Interviewer: How does a nanobody grip an exposed sheet where oily side chains lie among charged ones? That is the problem at this site on a bacterial acylphosphatase.

The target is: MSKVCTIAWVHGMVQGVGFRYSTQREALRLGLTGYARNLDDGSVEVLACGEAERVETLIAWLKAGGPRSARVDKVLTQPHQPDREYADFGIRY

The starting nanobody is: QLQLVESGGGLVQPGGSLRLSCEASGFTFSINVMGWYRQAPGKQRELVAFIDGDGDTLYADSVKGRFTISRDNAKNTVYLQMNSLRPEDTAIYYCAKLIPPSLVPYGGSYFYWGKGTPVTVSS

Structure prediction before any mutation:
Amino acid sequence: MSKVCTIAWVHGMVQGVGFRYSTQREALRLGLTGYARNLDDGSVEVLACGEAERVETLIAWLKAGGPRSARVDKVLTQPHQPDREYADFGIRY
Amino acid sequence: QLQLVESGGGLVQPGGSLRLSCEASGFTFSINVMGWYRQAPGKQRELVAFIDGDGDTLYADSVKGRFTISRDNAKNTVYLQMNSLRPEDTAIYYCAKLIPPSLVPYGGSYFYWGKGTPVTVSS
Repeated sequence: MSKVCTIAWVHGMVQGVGFRYSTQREALRLGLTGYARNLDDGSVEVLACGEAERVETLIAWLKAGGPRSARVDKVLTQPHQPDREYADFGIRY
Repeated sequence: QLQLVESGGGLVQPGGSLRLSCEASGFTFSINVMGWYRQAPGKQRELVAFIDGDGDTLYADSVKGRFTISRDNAKNTVYLQMNSLRPEDTAIYYCAKLIPPSLVPYGGSYFYWGKGTPVTVSS
């Protein structure tokens, strides 16, 4: 089983609408680790690590609009290997 | 060494076109999100456009329909085609490589800006 990490930048109406908590819940359901963090430009940064299929599933969920409370306009992605391992999926500020 | 070198700026009349280029080196260009920002005199630097490694793009509302970002991974180059230029597009245009904020040294993800290429839109 290969582990991969992907970072995604989610643009749209995604701050102040419960987006990070919904993303955390979906990531935990998929067995993924990482974080979701609001950025100063209004986007949300999501790091997702785990099995490649599970990471791809989370990314697809984000691109499909994430939770119904948010409006996702665009998701930009980049492969990423962090310097540390993440044991959970956290909300970062 | 990471380098971003912009070119293609200049003086153009309203309604004209310019194509900016940014040649990158010192990192794996093909997988990185690349972008263009601009800074007008007396204003903060603002997003113009981003493009990821899969070719997905994002544009500022002020340039949608007029500007097109593209990339040529074989040449490690990102382009900004600017059409229907207006005086308010006058700025220094900066090529940027995005770095996840979690990896950024103090001073932000914007340490990997080029020197900029000036664009002036005037009669």

Designer: Every structure and outcome here is computed, not measured. Numbering runs sequentially along each chain, without an antibody scheme.

Interviewer: The first step is Phe50Tyr, in the binder's CDR2 loop. What happens?

Designer: The prediction is essentially unchanged. Either ring rests on target Leu76, and the hydroxyl adds no evident contact. Phe50 stays.

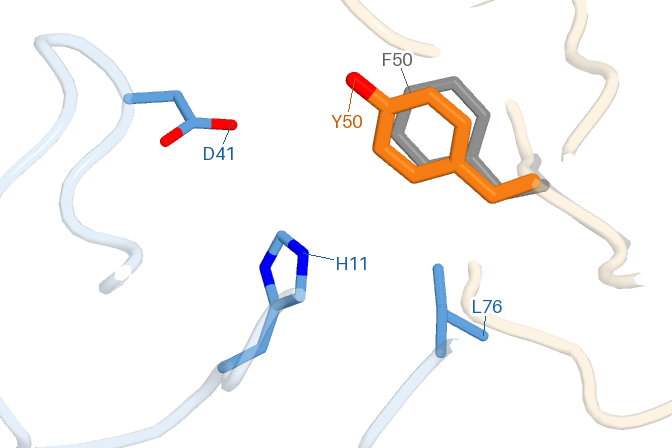
Phe50Tyr, with the old side chain gray, the new one orange, and target His11, Asp41 and Leu76 blue. In every panel, a dashed line is a polar contact in that particular model; some don't hold up in repeat predictions, and the text doesn't count them.

Interviewer: And Pro100Val, in CDR3?

Designer: It comes out about level. Valine keeps proline's contact with target His80 and adds Ile7, while binder Tyr106 meets target Tyr93. The extra contacts bring no predicted benefit, so proline remains.

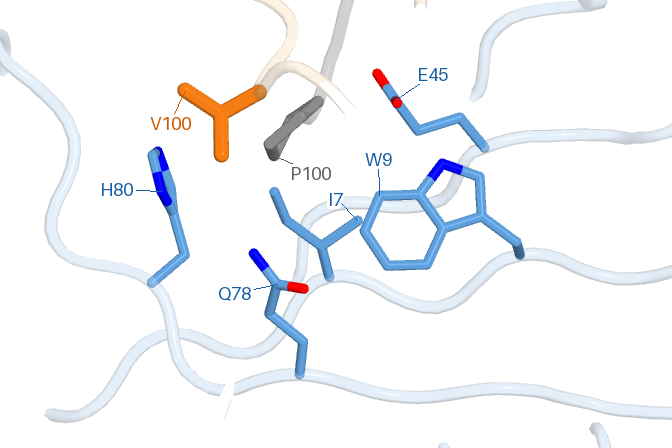
Pro100Val near target Ile7, Trp9 and His80.

Interviewer: What about Asn32Ser/Val33Gln, in CDR1?

Designer: The pair comes out behind in the prediction. Asn32 lay against target Gln78, while Val33 covered target Trp9 and Leu76 and made a backbone hydrogen bond to Gln78. The variant cannot be placed reliably, and neither mutation can be blamed alone.

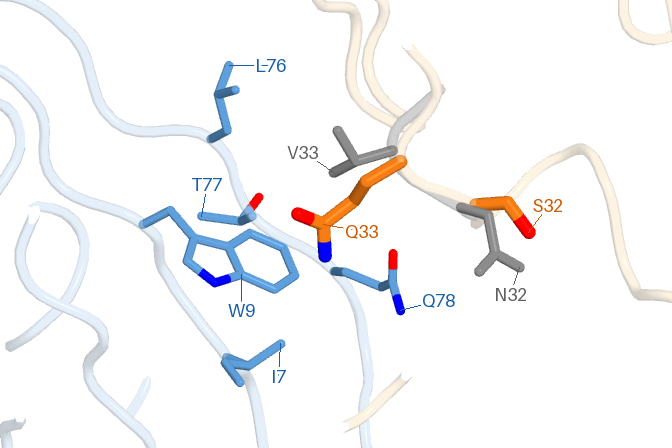
Asn32Ser/Val33Gln laid onto the earlier pose, with target Trp9, Leu76 and Gln78.

Interviewer: Next door, Ile31His?

Designer: The modelled interaction gets weaker. Isoleucine sat against target Pro79, whereas histidine leaves the binding geometry uncertain. A more polar side chain may suit that hydrocarbon ring less well.

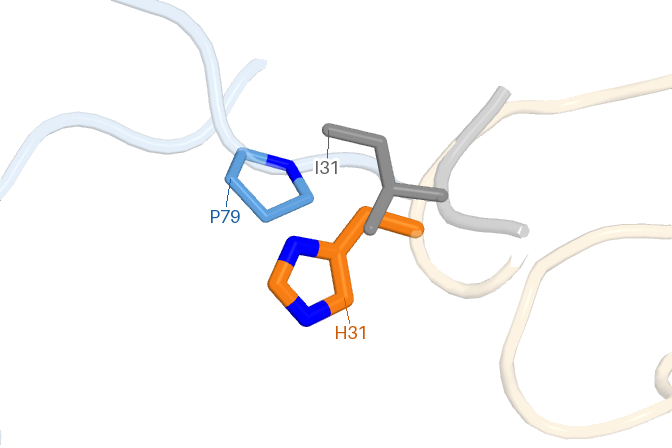
Ile31His beside target Pro79.

Interviewer: How does Leu58Asp/Leu98Lys fare, spanning CDR2 and CDR3?

Designer: It falls behind in the prediction, leaving the starting design as the running best. Leu58 contacted target His11 and Lys74, and Leu98 only grazed target Gln78. No dependable arrangement emerges, and the mutations' effects cannot be separated.

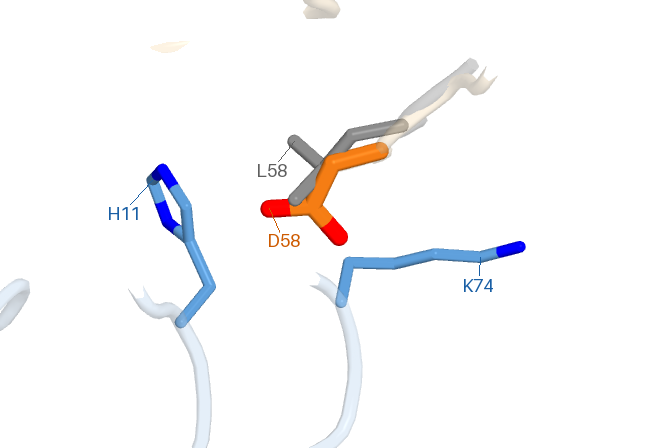
Leu58Asp with target His11 and Lys74.

Interviewer: What does Pro101Val do in CDR3?

Designer: It strengthens the modelled interaction and is kept. Proline touched target Glu45; valine also reaches target Arg37 and forms a backbone hydrogen bond to Glu45. Binder Ser102 gains a hydrogen bond to target His80. Replacing proline frees a backbone NH and loosens the loop, which plausibly allows this fit.

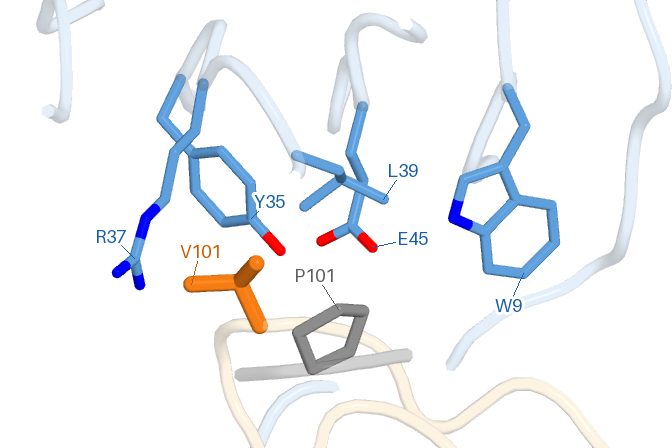
Pro101Val near target Arg37, Leu39 and Glu45.

Interviewer: And Leu58Asn on its own?

Designer: That lands far behind in the prediction. Leucine's packing against target His11 and Lys74 gives way to an unresolved complex. Those polar residues also offer a ring face and a hydrocarbon stem, which probably prefer a nonpolar neighbour.

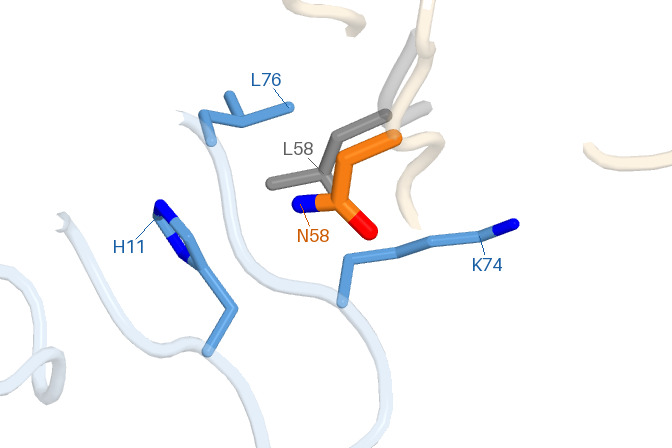
Leu58Asn with target His11, Lys74 and Leu76.

Interviewer: What about Thr57Gln/Tyr110Lys, in CDR2 and CDR3?

Designer: The pair comes out ahead in the prediction and joins the running best. Position 57 loses its backbone hydrogen bond to target Lys74, now merely brushing it. Position 110 trades a hydrogen bond to target Arg37 for a salt bridge with target Asp41, and binder Leu103 meets target Asp83. The charge pairing is a plausible cause, but neither mutation is isolated.

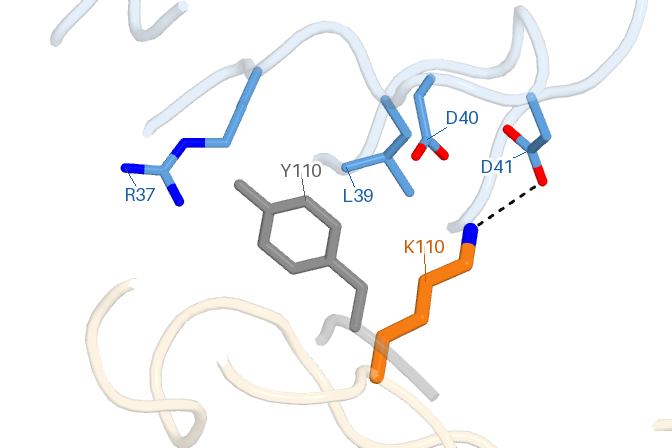
Tyr110Lys near target Arg37, Asp40 and Asp41.

Interviewer: Asp56Tyr, in CDR2?

Designer: Predicted binding gets much weaker. Aspartate formed a salt bridge with target Lys63, which neutral, bulky tyrosine cannot replace, and the variant has no trustworthy placement. That charge pair appears important.

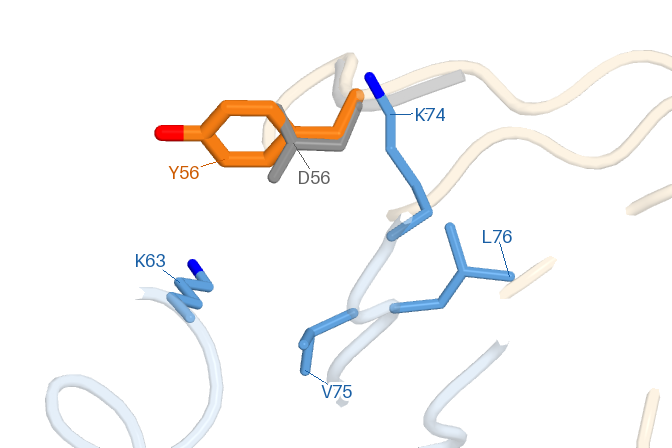
Asp56Tyr near target Lys63 and Lys74.

Interviewer: And Gly53Phe, in the same loop?

Designer: The prediction puts it behind. Glycine scarcely reached target Thr77, while phenylalanine spreads across Thr77, Gln78 and Pro79. The contacts don't explain the loss; perhaps the loop needs glycine's flexibility.

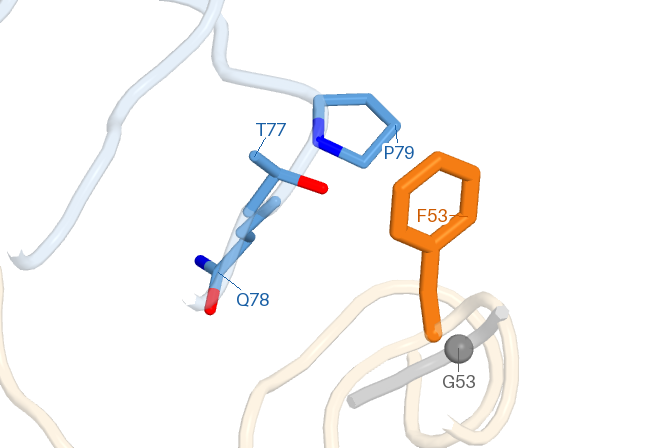
Gly53Phe with target Thr77, Gln78 and Pro79.

Interviewer: What happens with Leu98Arg, in CDR3?

Designer: The modelled interaction gets much stronger, giving a new running best. Leucine by now rested on target Trp9. Arginine preserves that contact, hydrogen-bonds to target His11 and Ser43, and forms a salt bridge with Asp41. Its long stem and charged tip seem to suit this mixed surface, outweighing the contacts lost between binder Leu58 and target Leu76, and binder Leu103 and target Asp83.

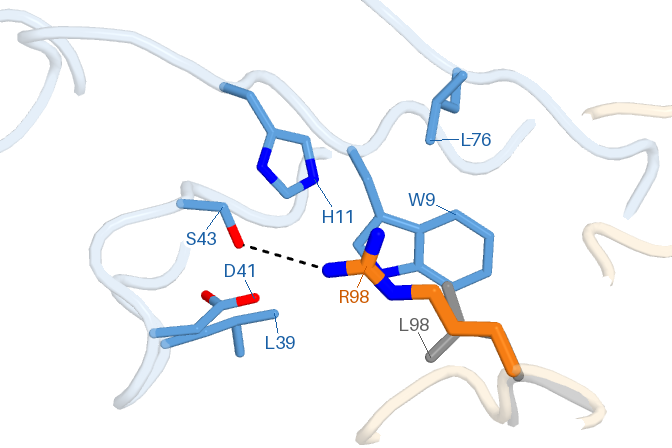
Leu98Arg with target Trp9, His11, Asp41 and Ser43.

Interviewer: And Gln57Arg, in CDR2?

Designer: Predicted binding holds about steady, so glutamine stays. Both residues only skim target Lys74, apparently leaving the side chain little to do.

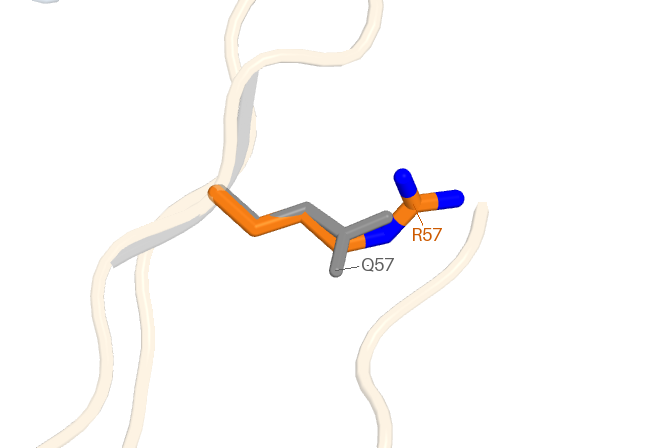
Gln57Arg, with no target residue close enough to draw.

Interviewer: How about Val33Asn/Val101Ser, in CDR1 and CDR3?

Designer: This step comes out far behind in the prediction. Asn33 retains valine's contacts. Ser101 keeps the backbone bond and adds hydrogen bonds to target Arg37 and Glu45, but stops packing against Leu39 and Glu45. Binder Leu58 regains target Leu76. Burying polar groups may cost more than the new bonds repay, though either mutation could be responsible.

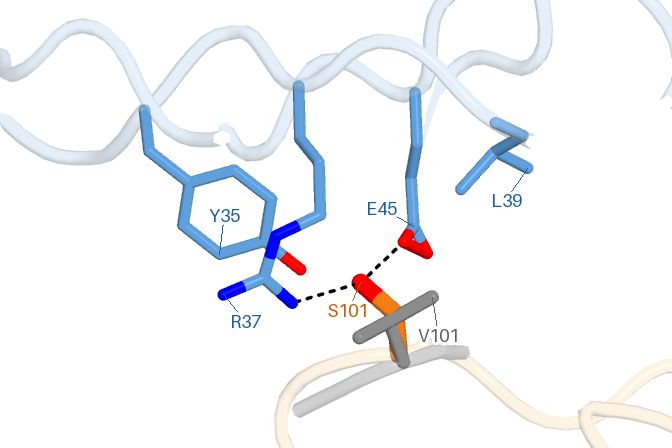
Val101Ser with target Tyr35, Arg37, Leu39 and Glu45.

Interviewer: What does Leu58Trp do?

Designer: It weakens the modelled interaction. Tryptophan keeps target His11 and Lys74 and adds Leu76, which binder Phe50 loses. New contacts from binder Val33 to target Gln78 and binder Leu47 to target Asp41 don't compensate. Together with the asparagine result, this suggests a preference for a medium-sized nonpolar residue.

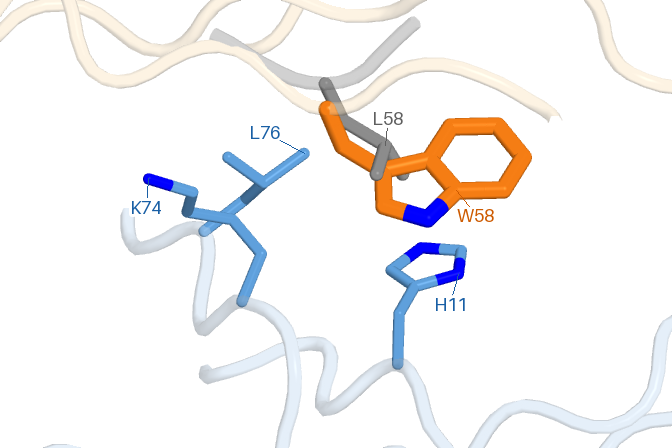
Leu58Trp beside target His11, Lys74 and Leu76.

Interviewer: And Arg98Glu?

Designer: In the prediction it drops far behind. Glutamate still touches target Trp9, even hydrogen-bonding to it, but loses the bonds to His11, Ser43 and Asp41 and sits near target Glu45. Lost pairing and charge repulsion probably dominate, although binder Lys110 gains a salt bridge with Glu45, and binder Leu58 and Leu103 recover their lost contacts.

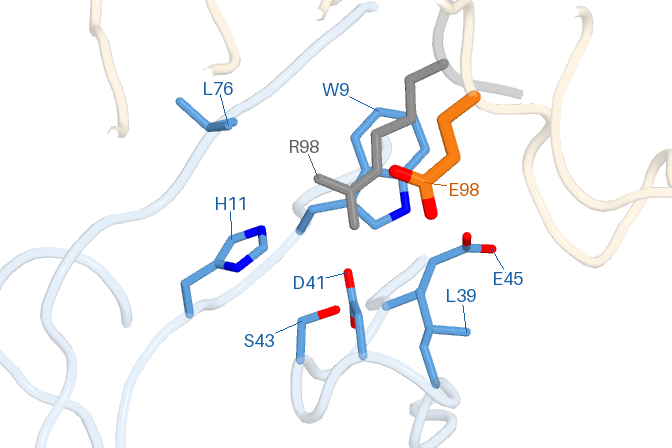
Arg98Glu near target Trp9, Asp41 and Glu45.

Interviewer: What about Pro100Tyr, in CDR3?

Designer: The modelled interaction becomes far weaker. Proline now lies against target Ile7, Trp9 and His80; tyrosine exchanges Trp9 for Glu45. Binder Ser109 gains a hydrogen bond to target Asp41, but binder Val101 loses its packing against target Arg37 and Glu45, along with its backbone bond. The large ring seems to displace its neighbour.

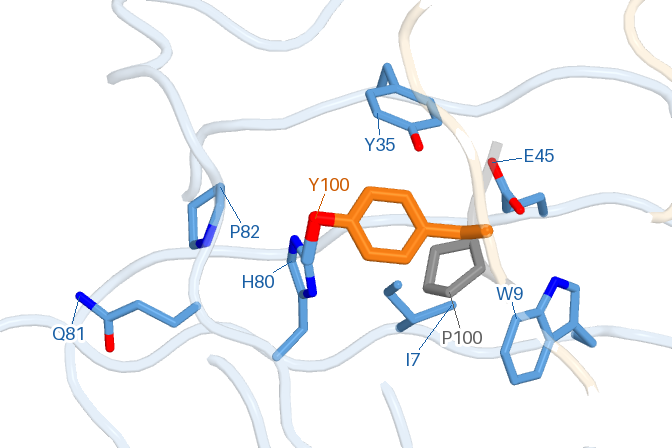
Pro100Tyr with target Ile7, Trp9, Glu45 and His80.

Interviewer: Which design is best overall?

Designer: The one carrying Thr57Gln/Leu98Arg/Pro101Val/Tyr110Lys. It comes out far ahead of the start in the prediction, with a confidently modelled interface.

Its sequence is: QLQLVESGGGLVQPGGSLRLSCEASGFTFSINVMGWYRQAPGKQRELVAFIDGDGDQLYADSVKGRFTISRDNAKNTVYLQMNSLRPEDTAIYYCAKRIPVSLVPYGGSKFYWGKGTPVTVSS

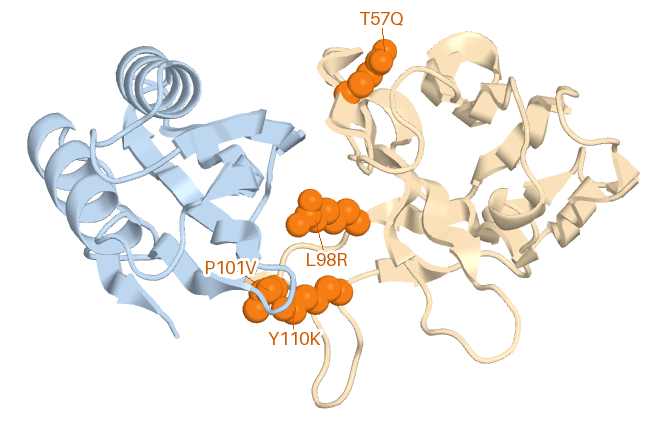
The final complex, with the target pale blue, the binder pale orange and the mutated side chains as orange spheres.

Interviewer: So what does this target want from a binder?

Designer: The predictions favor nonpolar packing ringed by well-placed polar bonds. Binder Ile31 covers target Pro79, while binder Val33, Phe50 and Leu58 cover the target's Trp9, His11, Lys74 and Leu76. Binder Val33 and Asp52 also make backbone-mediated hydrogen bonds to target Gln78 and Thr77, respectively.

For charge, they favor aspartate at binder 56 facing target Lys63, and arginine at 98 reaching across target Trp9 to Asp41, possibly helped by lysine at 110. CDR3 does best with a compact residue at 100 and valine at 101, its backbone bonded to target Glu45.

They argue against an acid at binder 98, bulky aromatics at 53, 56, 58 or 100, and polar replacements at 31 or 58, or at 33 and 101 together. Added contacts are a poor guide when they come at the cost of existing ones.